# Reading substitutions in a nanobody against a Microvirus nonstructural protein

The target is a nonstructural protein from Microvirus, or possibly one domain of it. The site combines a helical surface with the acidic tail of the chain.

Target sequence: MIFDVYSIRDVKSGYSLPITEMNDAVAMRNFANAVNKEGSIYNTHAKDFSLYRIGNFDSENGILEDDIPQLVCEAYSLLEEKE

The starting binder is a nanobody (VHH): QVQLQESGGGLVQAGGSLRLSCAASGSISSLKFAGWYRQAPGKEREFVAGITKKGAIVYADSVKGRFTISRDNAKNTVYLQMNSLKPEDTAVYYCAVLRKGNFFDVIENPSLLDYWGQGTQVTVSS

This is the structural model for those sequences.
Amino acid sequence: MIFDVYSIRDVKSGYSLPITEMNDAVAMRNFANAVNKEGSIYNTHAKDFSLYRIGNFDSENGILEDDIPQLVCEAYSLLEEKE
Amino acid sequence: QVQLQESGGGLVQAGGSLRLSCAASGSISSLKFAGWYRQAPGKEREFVAGITKKGAIVYADSVKGRFTISRDNAKNTVYLQMNSLKPEDTAVYYCAVLRKGNFFDVIENPSLLDYWGQGTQVTVSS
């Protein structure tokens, strides 16, 4: 099974430890949950954070392949509006 | 109420391009999500691409890199540019919108979308 590998980029401190997700939509959903958690750094400083896809991982063969970081979305684009 | 009108479908050879348009009867700038779904004969309706109010874009894996979603708020229109078309892209393409709610839920469950267009046929010949 092939997973995509993601990292959250902070313009001030660089890239987070990588995580794997099945695809961009799942990664974005999980990132959106963090972005919309009131009080989190991703919520209060959303302009500083972006989600990147940086490679893939083959879980059957244990092969990690890198890629040039590809922007998936900005944190601020995932902020929910209050009613 | 929002009424949606798709256009731009047709017959094209594999490797070709088409641009779909979805004209809305109201302002699309206030809609939380607008997207394209497709249904091939004998298959369930599936997500193709979507764009959120704040500009986040999601593609289905099968079209990523080939299709581009965009919108023009002044024209109240959402577009789907389809390049490098394959016979497996043959389907009726539907425009749909969400006014409120979680747009990630509508990717997996299209029944949650508020308004649908009537669809436009795209046929890709080999």

Residues are numbered sequentially along each chain, with no antibody scheme, and belong to the binder unless marked as the target's. Every structure and binding effect described here comes from computation, not measurement.

At the start, CDR2 meets the target's A25, M28, S77 and E81, while CDR3 meets the target's M28, R29 and A32. Framework residues D61 and K64 reach the target's N23 and D24, respectively. Each mutant is built on and compared with the parent, the best design up to that point.

## 1. T52->A

T52 in CDR2 only grazes the target's S77. What does T52->A do?

Prediction: The substitution is predicted to be advantageous, and the mutant becomes the parent. A52 has no lasting target contact, but K54 now reaches the target's L79 and A56 the target's L78. The smaller side chain may let the loop settle closer.

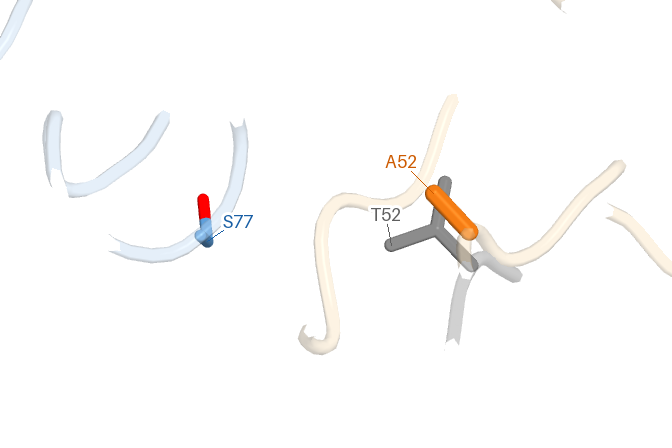
T52->A beside the target's S77, with the old side chain gray, the new one orange and target residues blue. Dashes in these pictures mark polar contacts in a single prediction; the text follows the consensus of the predictions, so the two can differ.

## 2. K54->H, V58->L

In CDR2, K54 lies against the target's S77 and L79, and V58 against the target's A25 and M28. How do K54->H and V58->L fare together?

Prediction: They are expected to reduce affinity sharply, and no reliable pose emerges. Histidine lacks lysine's reach and dependable charge, while leucine branches differently from valine. Either could be responsible.

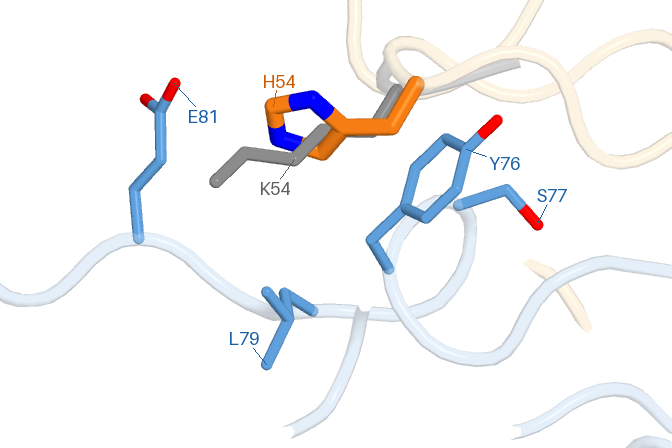
K54->H with the target's Y76, S77, L79 and E81.

## 3. K53->R, G55->D

CDR2's K53 forms a salt bridge with the target's E81, and G55 brushes the target's S77. What follows from K53->R with G55->D?

Prediction: This mutant underperforms in silico. Both contacts survive, so they do not explain the decline. Aspartate may restrict the loop or bring unwelcome negative charge near the acidic tail, but arginine could also contribute.

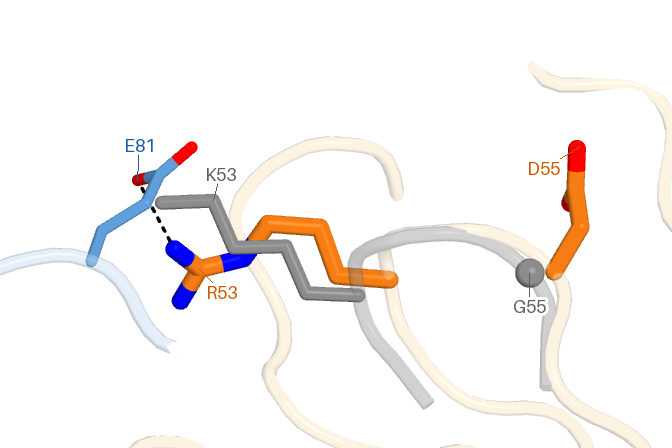
K53->R and G55->D with the target's E81.

## 4. G55->P

G55 makes only glancing contact with the target's S77. What is the effect of G55->P alone?

Prediction: Proline is predicted to be severely damaging, leaving the binder's placement uncertain. Its ring restricts the backbone, so it probably rules out a loop shape that glycine allows.

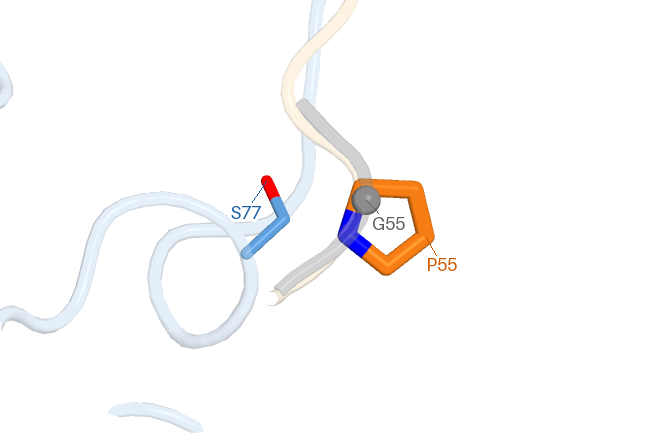
G55->P overlaid on the parent's pose, near the target's S77.

## 5. K54->R, I57->L, I107->L

K54 rests on the target's S77 and L79, I57 in CDR2 skims the target's M28, and I107 in CDR3 has no steady contact. What comes of K54->R, I57->L and I107->L?

Prediction: The set is predicted to be tolerated, with about the same result as the parent, which stays. R54 keeps lysine's contacts and adds a hydrogen bond to the backbone of the target's L79. L57 still skims the target's M28, and L107 grazes the target's A25. Arginine plausibly fits because it too is long and positive.

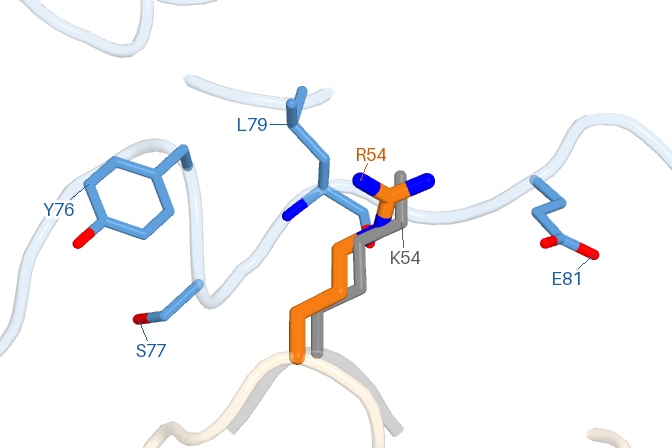
K54->R with the target's Y76, S77, L79 and E81.

## 6. K54->R, F104->M

F104 in CDR3 covers the target's M28, R29, A32 and L78, while K54 contacts the target's S77 and L79. How does K54->R do alongside F104->M?

Prediction: The mutant is predicted to bind much worse and has no dependable pose. Since mutant 5 accommodates R54, suspicion falls on M104. A flexible methionine may cover this largely hydrophobic patch less well than a flat ring.

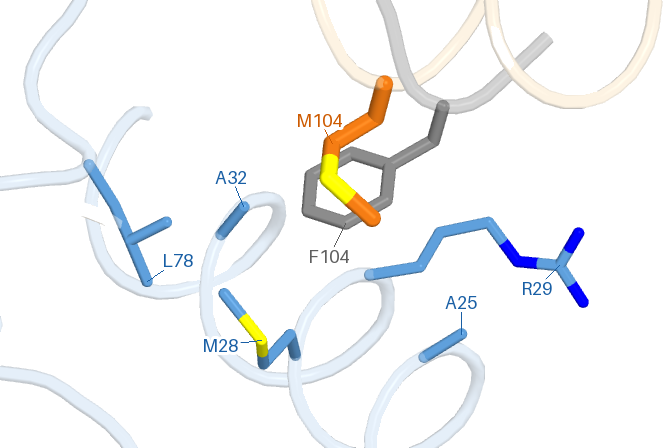
F104->M with the target's A25, M28, R29, A32 and L78.

## 7. K54->R, K100->P, F104->S

K54 and F104 have those same contacts, and K100 in CDR3 lightly touches the target's E83. What happens with K54->R, K100->P and F104->S?

Prediction: A large loss of affinity is expected, and the model cannot place the binder with confidence. Serine would leave the hydrophobic patch uncovered, and proline could distort CDR3. Their effects cannot be separated.

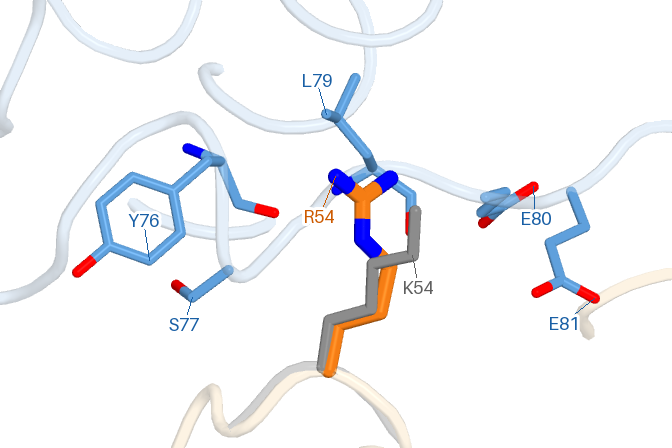
K54->R overlaid on the parent's pose, near the target's S77, L79, E80 and E81.

## 8. V58->I, F104->W, I107->L, N109->D

V58 meets the target's A25 and M28, and F104 the target's M28, R29, A32 and L78. CDR3's I107 and N109 have no steady contact. How do V58->I, F104->W, I107->L and N109->D perform?

Prediction: The combination outperforms in silico, and all four substitutions pass into the new parent. W104 keeps phenylalanine's partners, I58 contacts the target's M28, and L107 and D109 stay off the interface. A56 gains a backbone-to-backbone hydrogen bond with the target's S77, and the G101 backbone bonds to the target's E83. Tryptophan's broader ring may cover the patch better, though no substitution is tested alone.

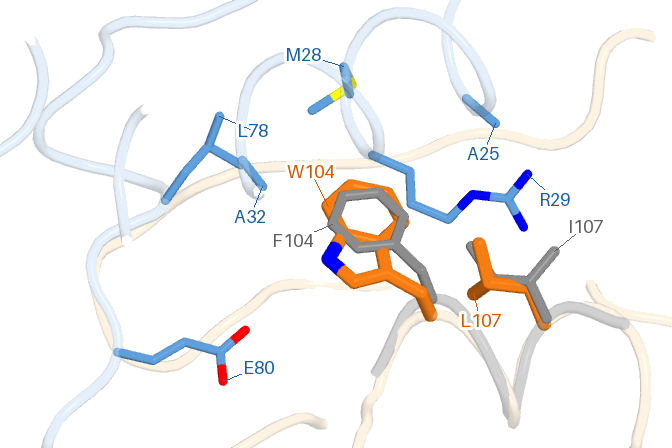
F104->W and I107->L with the target's A25, M28, R29, A32, L78 and E80.

## 9. K54->I

K54 runs along the target's S77 and L79. What does K54->I do by itself?

Prediction: Isoleucine is expected to reduce affinity greatly, and the pose becomes unreliable. Hydrophobicity alone apparently does not suffice here. A short, branched side chain may fit poorly, and it removes a positive charge near the acidic tail.

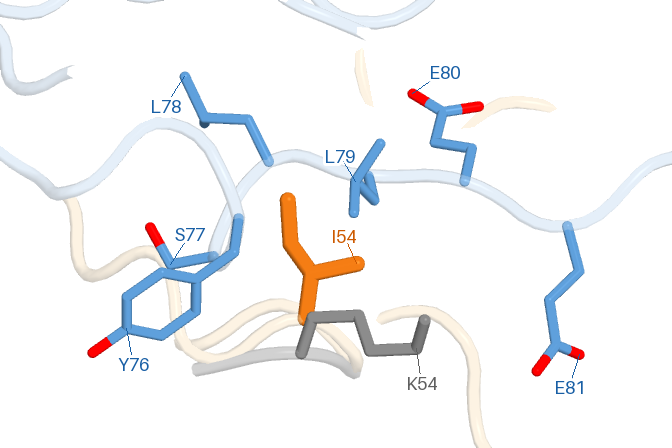
K54->I overlaid on the parent's pose, near the target's S77, L79, E80 and E81.

## 10. A56->Y, I58->Y, G101->H, F103->K

A56 nestles against the target's S77 and L78, bonding to the former's backbone, and I58 meets the target's M28. In CDR3, the G101 backbone bonds to the target's E83, and F103 leans on the target's E80. What results from A56->Y, I58->Y, G101->H and F103->K?

Prediction: The mutant underperforms badly in silico, with no well-defined complex. Three positions gain bulky rings at close contacts, so crowding is plausible, but the loss of F103 could matter too.

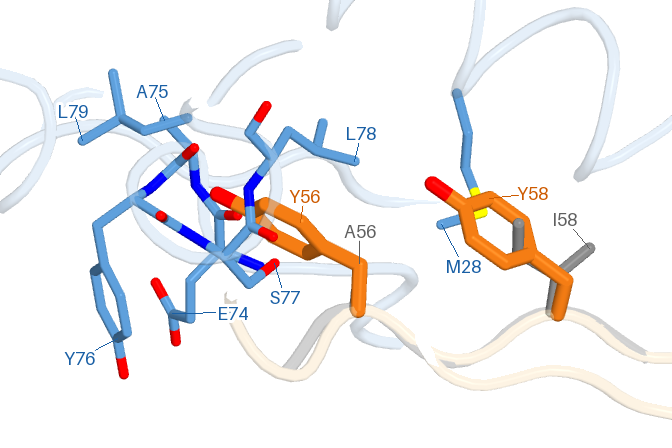
A56->Y and I58->Y overlaid on the parent's pose, near the target's M28, Y76, S77 and L78.

## 11. K32->R, K54->R, G55->L, W104->I

K32 in CDR1 forms salt bridges with the target's E80 and E83. K54 and G55 sit by the target's S77, and W104 covers the patch around the target's M28. How do K32->R, K54->R, G55->L and W104->I fare?

Prediction: Together they are predicted to be highly damaging, and no trustworthy pose remains. The arginines preserve charge, making the lost glycine and aromatic ring the likelier causes, though neither is isolated.

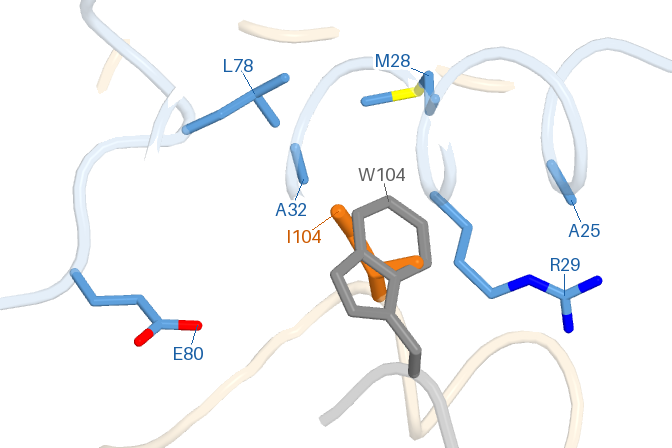
W104->I with the target's A25, M28, R29, A32, L78 and E80.

## 12. K32->R, G101->M

K32 pairs with the target's E80 and E83, and the G101 backbone also bonds to that E83. What is the effect of K32->R with G101->M?

Prediction: Much worse binding is predicted, with the binder's position unresolved. Methionine may disturb a backbone shape that needs glycine, or arginine may fit poorly between the glutamates. Neither is tested separately.

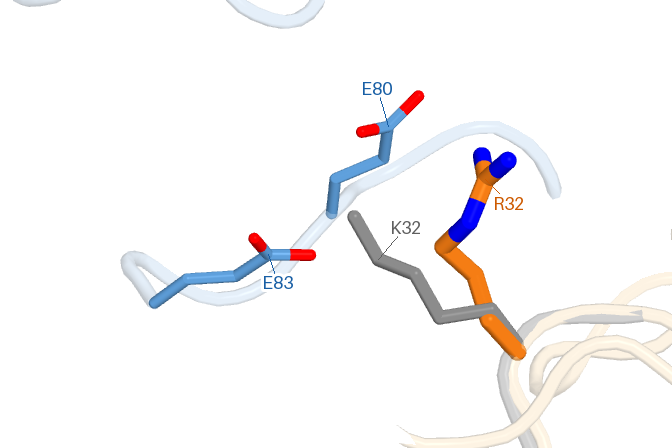
K32->R overlaid on the parent's pose, near the target's E80 and E83.

## 13. G55->S

G55 still just brushes the target's S77. What does G55->S do?

Prediction: Serine is expected to reduce affinity steeply, and no convincing pose is found. With even a small side chain disfavored, the loop probably needs backbone angles or close spacing that only glycine permits. That would also fit the aspartate, proline and leucine mutants.

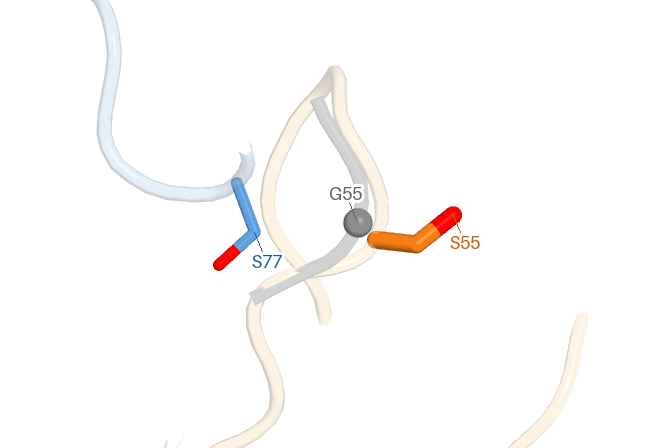
G55->S overlaid on the parent's pose, near the target's S77.

## 14. G55->P, A56->V, I57->V, F103->Y

G55 grazes the target's S77, A56 holds the target's S77 and L78, I57 skims the target's M28, and F103 meets the target's E80. What comes of G55->P, A56->V, I57->V and F103->Y?

Prediction: This mutant is predicted to bind far worse and cannot be positioned reliably. G55->P alone has that effect in mutant 4, so little can be learned about the other substitutions.

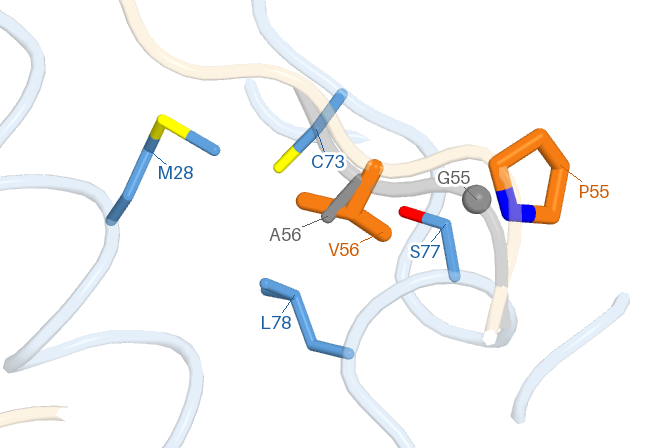
A56->V and G55->P overlaid on the parent's pose, near the target's M28, C73, S77 and L78.

## 15. K53->L, K54->Q

K53 pairs with the target's E81, and K54 lies on the target's S77 and L79. How do K53->L and K54->Q perform?

Prediction: The pair is predicted to be very damaging, leaving the complex ill-defined. Leucine cannot form the salt bridge, and both positions lose their charge. Weaker attraction to the acidic tail is a likely reason, though each substitution's share is unknown.

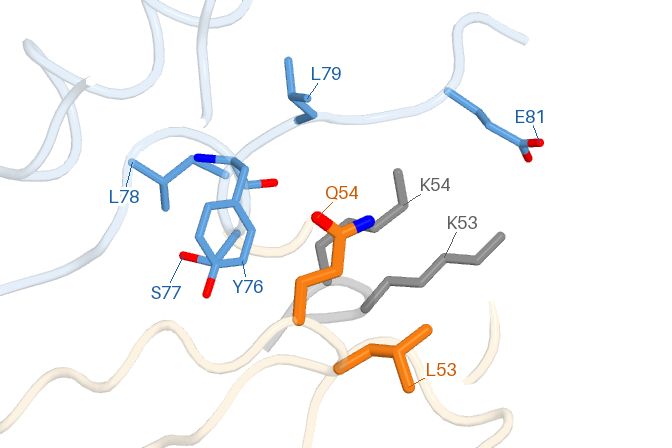
K53->L and K54->Q with the target's Y76, S77, L78, L79 and E81.

## 16. A34->T, I57->A, E108->D

In this parent, CDR1's A34 and CDR3's E108 have no steady target contact, and I57 skims the target's M28. What follows from A34->T, I57->A and E108->D?

Prediction: They are expected to enhance affinity, and the mutant becomes the parent. T34 and D108 remain off the interface, and A57 still grazes the target's M28. Elsewhere, K32 now also lies against the target's E80, and K64 gains a salt bridge with the target's D4. The effect may be indirect, through how the loops sit.

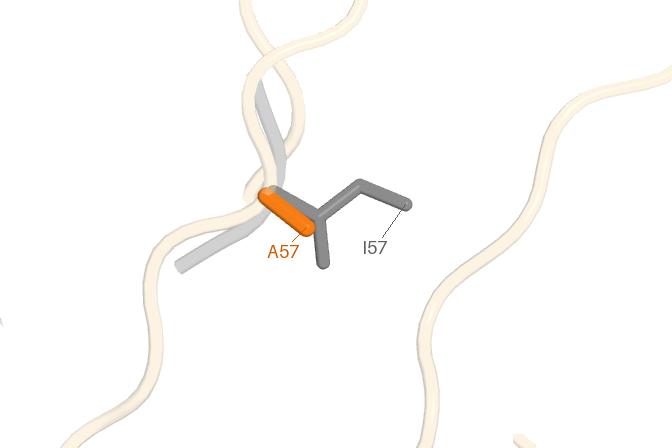
I57->A, with no target residue close enough to be drawn.

## 17. L31->I, V106->A

Neither L31 in CDR1 nor V106 in CDR3 has a lasting target contact. What do L31->I and V106->A do?

Prediction: The mutant is predicted to bind better, and both substitutions are kept. Neither new residue makes a steady contact, and K32 loses its packing against the target's E80 while keeping its salt bridges. The contacts do not explain the gain.

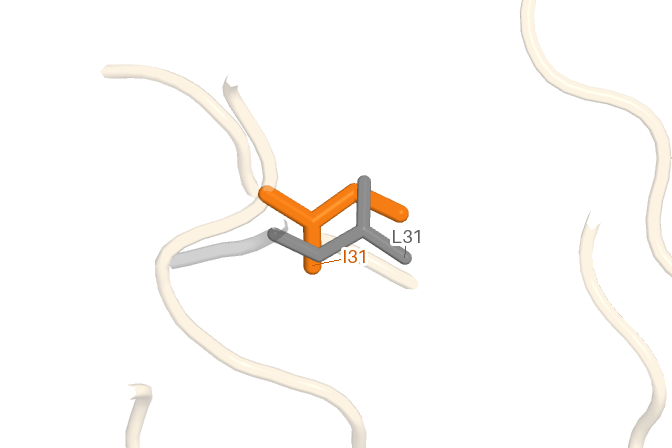
L31->I, with no target residue close enough to be drawn.

## What does this target want from a binder?

Mutant 17 is the best design overall. It has a confidently modelled interface and is predicted to bind far better than the start. It carries L31->I, A34->T, T52->A, I57->A, V58->I, F104->W, V106->A, I107->L, E108->D and N109->D.

Final sequence: QVQLQESGGGLVQAGGSLRLSCAASGSISSIKFTGWYRQAPGKEREFVAGIAKKGAAIYADSVKGRFTISRDNAKNTVYLQMNSLKPEDTAVYYCAVLRKGNFWDALDDPSLLDYWGQGTQVTVSS

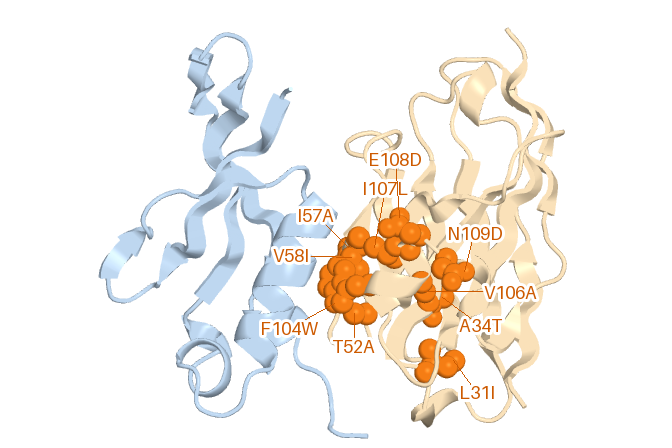
The final complex, with the target pale blue, the binder pale orange and side chains that differ from the start as orange spheres.

The predictions favor positive side chains facing the acidic tail: K32 for the target's E80 and E83, and K53 for the target's E81. Position 54 suits a long, positive side chain along the target's S77 and L79, with lysine retained and arginine apparently tolerated. K64 pairs with the target's D24, although it also sits near a like charge, the target's R53.

On the helical surface, they favor an aromatic ring at 104, tryptophan in the best design, over the target's M28, R29, A32 and L78. A modest hydrophobic residue such as I58 suits the target's A25 and M28. CDR2 does best with alanine at 52, glycine at 55 and a small A56, whose backbone bonds to the target's S77.

The clearest things to avoid, by these predictions, are replacing G55 and putting isoleucine at 54. Evidence from combined substitutions also argues against removing the ring at 104, neutralizing K53 and K54, or adding bulk at 56 and 101. Modest changes away from the main contacts are worth exploring, since several accompany predicted gains.